Q: What is the target?

A: Methylmalonyl-CoA epimerase from Chloroflexota, possibly just one domain of it.

Q: Here is its sequence: MIQGVGHIGILVRDLEQSARLYNEMFGATLVEVKVVEEQGVKVGMLSFQHGPHLELLEPLPNSRMAAALDKRGEGVQHISFDVDDIEKELAKLKDKMVSLIDQSPRQGVEGRVAFLHPRSTNGVLVELCQKE

And the starting 73-residue minibinder: MRYRELVERKIEEFKSVGDEEAVEALRAALESPAGRRRAIEFVRQQLELGDVDFDRYREVLSILDEGERAARQ

Where do they meet?

A: The binder's third and fourth helices face the target's Ser99–Arg106 loop, nearby strands, and helical residues including Arg64 and Arg72. All structures here are modeled, so every effect on binding is a prediction. Each step mutates the reference, meaning the best binder so far.

Q: Do Q46E and E59G compromise predicted binding relative to the starting design?

A: Yes, severely. Neither binder residue has a lasting target contact beforehand, and the variant has no reliable pose, so contacts don't explain the loss.

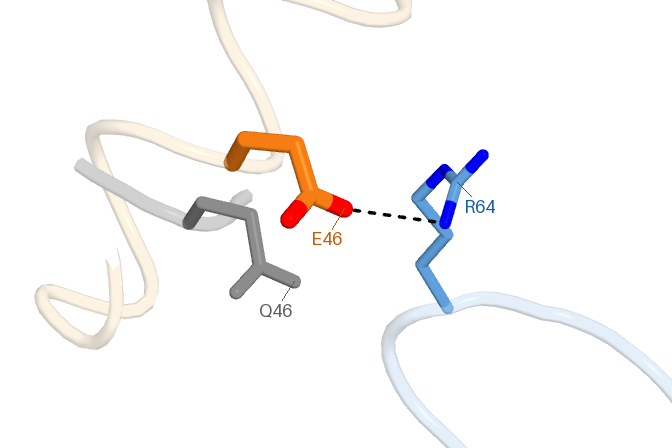
Q46E near target Arg64, with the old side chain gray, the new one orange and the target blue. Here and below, any dashes link polar atoms that lie close in one sampled model; the text counts only contacts that most of the models share.

Q: If the L49Y, F54Q, D55W variant were made, would it lose grip?

A: Yes, its predicted grip loosens greatly, leaving no dependable pose. In the reference, Leu49 rests against target Ala68 and Arg72, Phe54 against target Ser99, Leu100, His117 and Arg119, and Asp55 grazes that arginine. Replacing Phe54's ring with a polar amide may sacrifice packing, though all three mutations are suspects.

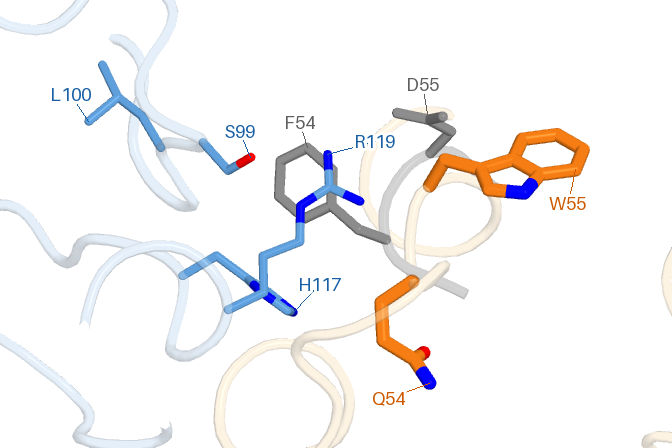
F54Q and D55W overlaid on the earlier pose, with target Ser99, Leu100, His117 and Arg119.

Q: Would F42D, R44Q and Q45F hurt how the binder sticks?

A: Yes, they're predicted to hurt badly, and placement becomes uncertain. In helix 3, Phe42 and Gln45 originally lean on target Arg64, while Arg44 forms a salt bridge with target Asp102. Neutral glutamine cannot keep that charge pairing, one possible cause.

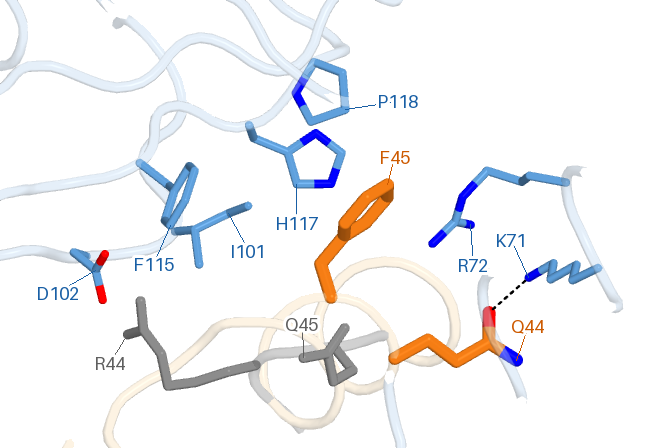
Q45F and R44Q, with target residues including Ile101, Asp102 and Phe115.

Q: Statement: E41M with Q46E would impair recognition. True?

A: Not true; predicted recognition improves, and this becomes the reference. Glu46 gains a salt bridge to target Arg64. Met41 settles against target Gln39, which Glu41 only brushed, and binder Gln45 hydrogen-bonds to Gln39's backbone. The charge pairing plausibly helps, but Q46E also appeared in the first step, so its partners matter.

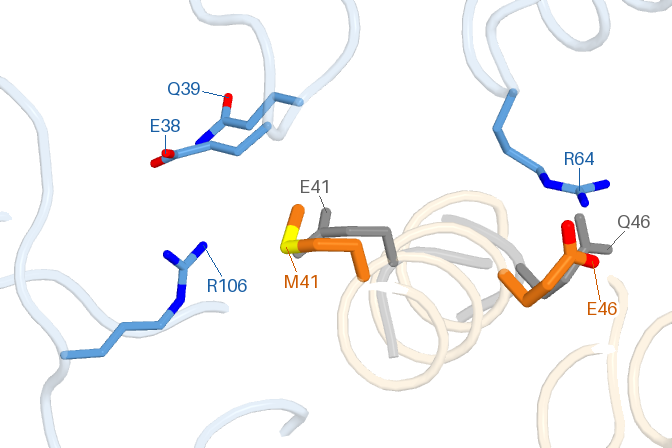
E41M and Q46E, with target Glu38, Gln39, Arg64 and Arg106.

Q: Do R38A, L47I and G67A compromise binding?

A: Yes, heavily, in the model, which finds no convincing pose. Of these binder residues, only Leu47 consistently touches the target, at Ile101. Isoleucine branches nearer the backbone and may fit there poorly, but that mutation isn't isolated.

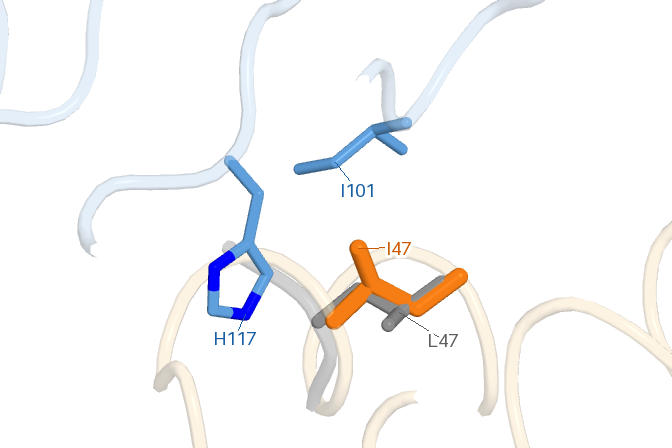
L47I overlaid on the earlier pose, with target Ile101 and His117.

Q: Would an E48I, L61Y, G67A variant lose grip?

A: No, its predicted grip tightens greatly, making it the reference. Glu48 lay against target Leu125; Ile48 also reaches Ile101 and Phe115, a greasy patch that should suit hydrocarbon better than charge. In helix 4, Leu61 only skimmed target Ile101, whereas Tyr61 presses against it and hydrogen-bonds to Asp102. Ala67 stays clear of the target, and binder Met41 and Phe42 lose their packing. The credit belongs to the combination.

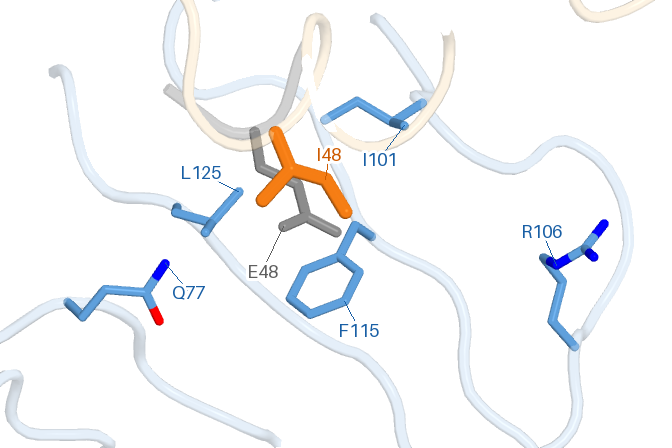
E48I, with target Gln77, Ile101, Arg106, Phe115 and Leu125.

Q: Would R58E and Y61L hurt sticking?

A: Yes, they're predicted to hurt. Glu58 touches target Ile101 and hydrogen-bonds to Gln103, but loses Arg58's bond to the Ile101 backbone. Leu61 gives up tyrosine's packing and its bond to target Asp102. Both lost hydrogen bonds may matter.

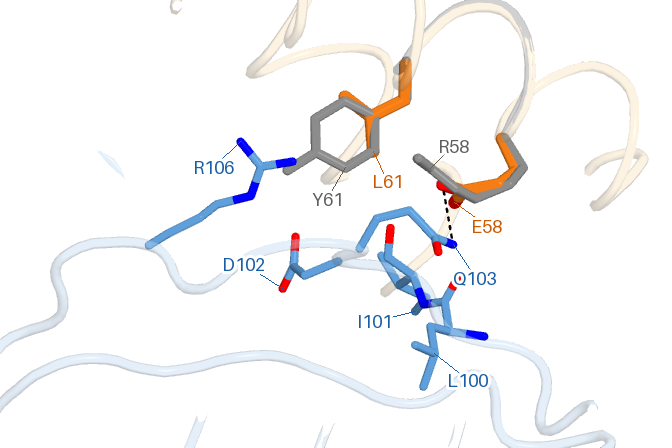
R58E and Y61L, with target Leu100, Ile101, Asp102, Gln103 and Arg106.

Q: Statement: M41I with E46L would impair recognition. True?

A: True, predicted recognition suffers. Ile41 sits more closely against target Glu38 than Met41 did. Leu46 still meets target Arg64 but cannot form a salt bridge, and binder Arg58 loses its hold on the target loop. Salt bridges gained elsewhere apparently don't compensate.

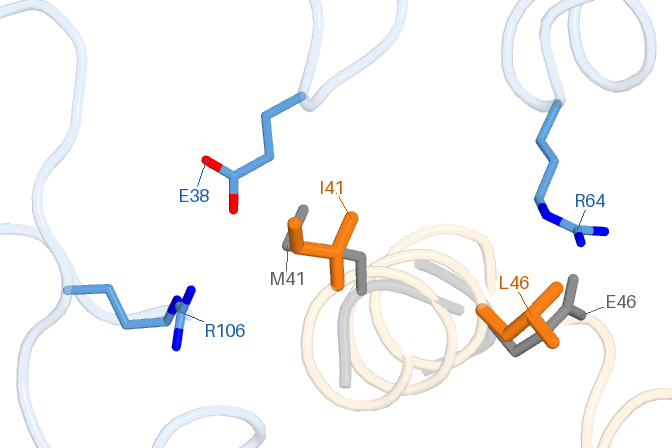
E46L and M41I, with target Glu38, Arg64 and Arg106.

Q: Do E59G and V60A compromise binding?

A: No, they're a predicted improvement and join the reference. Neither helix 4 position engages the target before or after, and binder Arg44 loses contact with target Phe115, so contacts don't explain the gain. E59G was also in the first step, again suggesting that context matters.

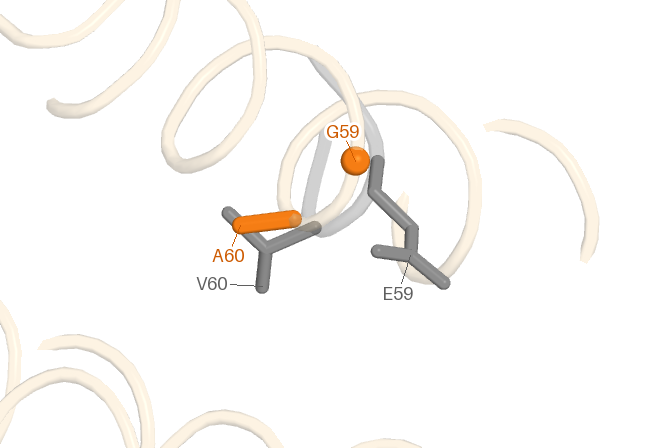
E59G and V60A, with no target residue close enough to draw.

Q: If the M41R, Q45H variant were made, would it lose grip?

A: Yes, its modeled grip loosens sharply. Arg41, like Met41, only grazes target Glu38, gaining no salt bridge. His45 abandons Gln45's packing against target Arg64 and merely brushes Glu38 and Gln39, perhaps because its ring is less adaptable.

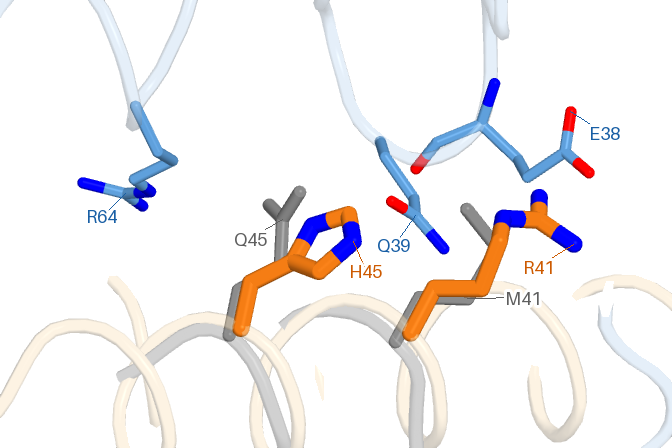
Q45H and M41R, with target Glu38, Gln39 and Arg64.

Q: Would Q45L and L47Q hurt sticking?

A: Yes, they're expected to hurt greatly, with no trustworthy pose left. The swap puts hydrocarbon where polar Gln45 met target Arg64, and an amide where Leu47 met target Ile101. Either could be a chemical mismatch.

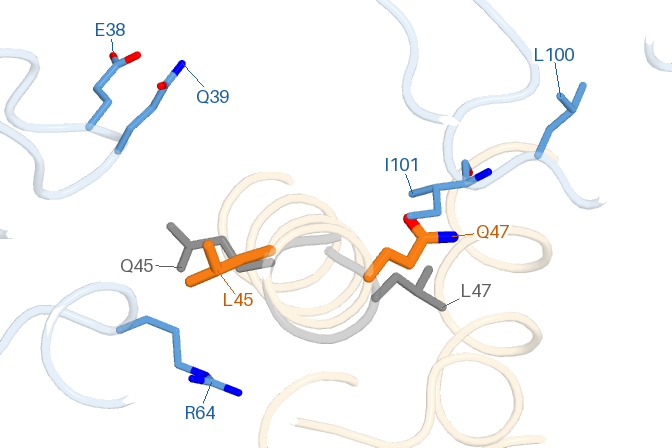
Q45L and L47Q overlaid on the earlier pose, with target Glu38, Gln39, Arg64, Leu100 and Ile101.

Q: Statement: R44W, L49I and R69Q would impair recognition. True?

A: True, and the predicted loss is large. Trp44 contacts target Gln39, Arg106 and Phe115, but only hydrogen-bonds to Asp102, where arginine made a salt bridge. Ile49 keeps leucine's contacts and adds target Ala68. Gln69 drops Arg69's bond to the backbone of target Pro105, and binder Asp65 loses its salt bridge to target Arg106. Extra packing seems a poor substitute for these polar links.

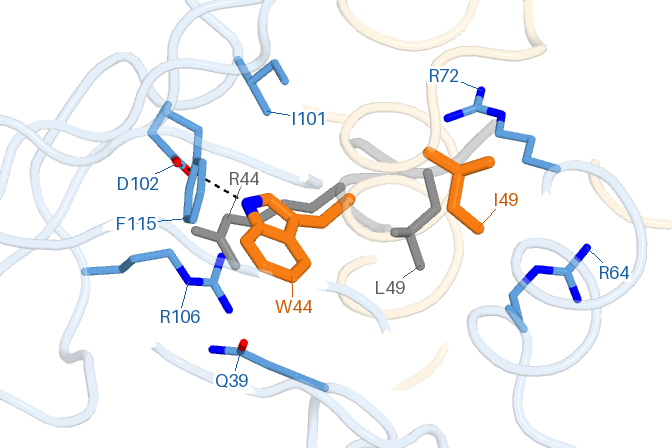
R44W and L49I, with target residues including Arg64, Arg72, Asp102 and Arg106.

Q: Do I40D and Q45I compromise binding?

A: Yes, drastically, by prediction; no pose is secure. In the reference, Ile40 just skims target Arg106 and Gln45 rests on target Arg64. Aspartate and isoleucine might disturb helix 3 or its fit, but contacts can't settle that.

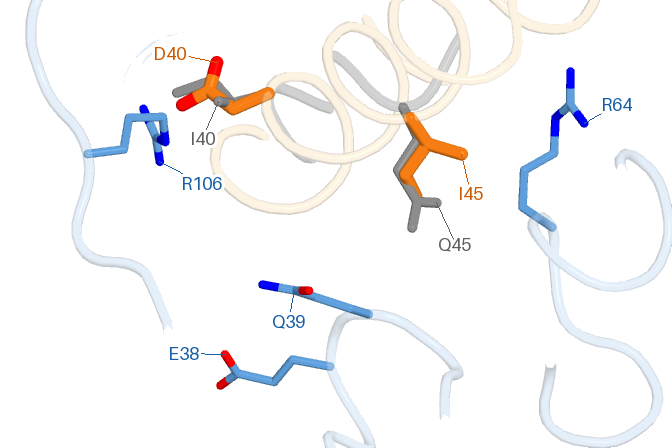
Q45I and I40D overlaid on the earlier pose, with target Glu38, Gln39, Arg64 and Arg106.

Q: Would a G50R, F54E, Y61L variant lose grip?

A: Yes, its computed grip loosens greatly, without a clear pose. It removes both aromatic rings that sit against the target loop. It also replaces the binder's loop residue Gly50 with a positive charge near target Arg64 and Arg72, which may repel it.

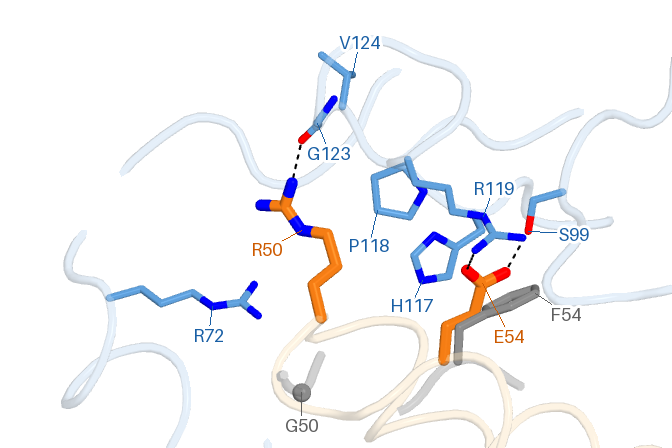
F54E and G50R, with target residues including Arg72, Ser99, His117 and Arg119.

Q: Would R44Y and R69Q hurt sticking?

A: Yes, they're predicted to hurt badly. Tyr44 lies against target Ile101 and hydrogen-bonds to Asp102 and Arg106, but the salt bridge is gone. So are Arg69's backbone bond, binder Tyr61's bond to target Asp102 and binder Asp65's pairing with target Arg106. Because R69Q also accompanied tryptophan, position 44 can't be blamed alone.

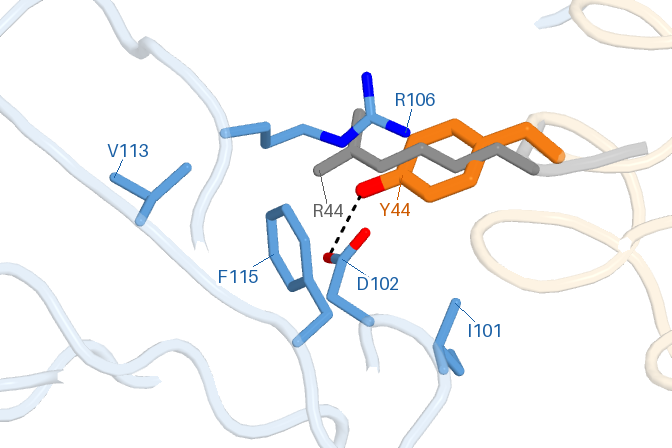
R44Y, with target Ile101, Asp102, Arg106, Val113 and Phe115.

Q: Statement: R44K with F54A would impair recognition. True?

A: True, predicted recognition falls steeply and the pose is unresolved. Lysine keeps the charge that pairs with target Asp102, though not arginine's broad hydrogen-bonding tip. Alanine is too small to span Phe54's patch around target Leu100 and His117, which could be reason enough.

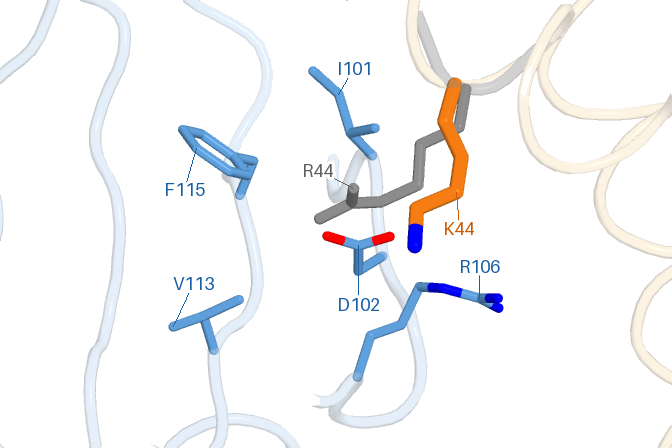
R44K overlaid on the earlier pose, with target Ile101, Asp102, Arg106, Val113 and Phe115.

Q: Do I40A, R44M and R69E compromise binding?

A: Yes, severely, and the model offers no firm placement. Ala40 shortens a marginal contact with target Arg106. Met44 cannot pair with target Asp102, and Glu69 cannot donate a hydrogen bond to target Pro105's backbone, probably loosening the hold on that loop.

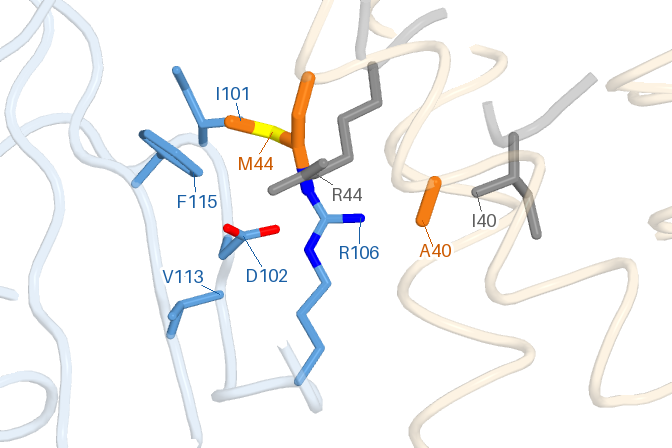
R44M and I40A, with target Ile101, Asp102, Arg106, Val113 and Phe115.

Q: If the I40T, L47V, R58P variant were made, would it lose grip?

A: Yes, its predicted grip loosens greatly, with no credible pose. Thr40 makes a peripheral position polar, and Val47 may fall short of target Ile101. Pro58 removes arginine's bond to that residue's backbone and could kink helix 4.

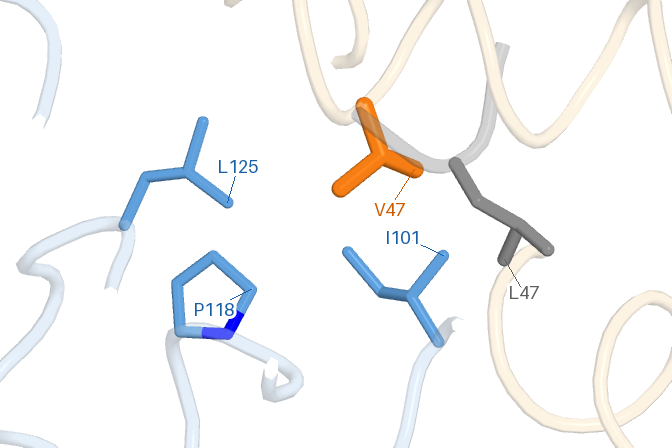
L47V, with target Ile101, Pro118 and Leu125.

Q: Which design is best overall?

A: The one carrying E41M, Q46E, E48I, E59G, V60A, L61Y and G67A. It has a confidently modeled interface and is predicted to bind far better than the start.

Its sequence is: MRYRELVERKIEEFKSVGDEEAVEALRAALESPAGRRRAIMFVRQELILGDVDFDRYRGAYSILDEAERAARQ

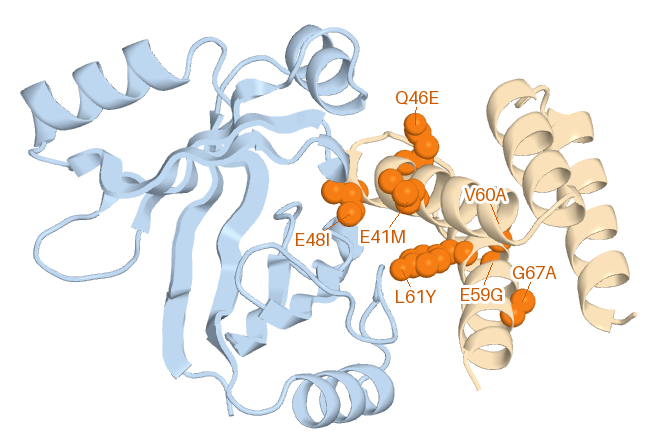
The final complex, target pale blue and binder pale orange, with side chains that differ from the start as orange spheres.

Q: What does this target want from a binder?

A: The predictions favor hydrophobic packing edged by matched polar groups, though every step combines mutations, so individual roles are inferred. Binder Leu47, Ile48 and Tyr61 gather around target Ile101, with Ile48 also reaching Phe115. Binder Phe54 supplies a large ring for the Leu100 and His117 patch, and Leu49 rests on target Arg64 and Met65 while its backbone bonds to Arg72.

Around that center, binder Arg44 and the Tyr61 hydroxyl engage target Asp102, while binder Arg58 and Arg69 donate hydrogen bonds to the loop's backbone. Acidic binder residues Glu46, Asp55 and Asp65 pair with target Arg64, Arg119 and Arg106, respectively, and binder Gln45 lies against Arg64.

The predictions argue against shrinking or polarizing positions 47 and 54, replacing Gln45, returning position 61 to leucine, or trading the interface arginines and Glu46 for other side chains, even ones that add packing.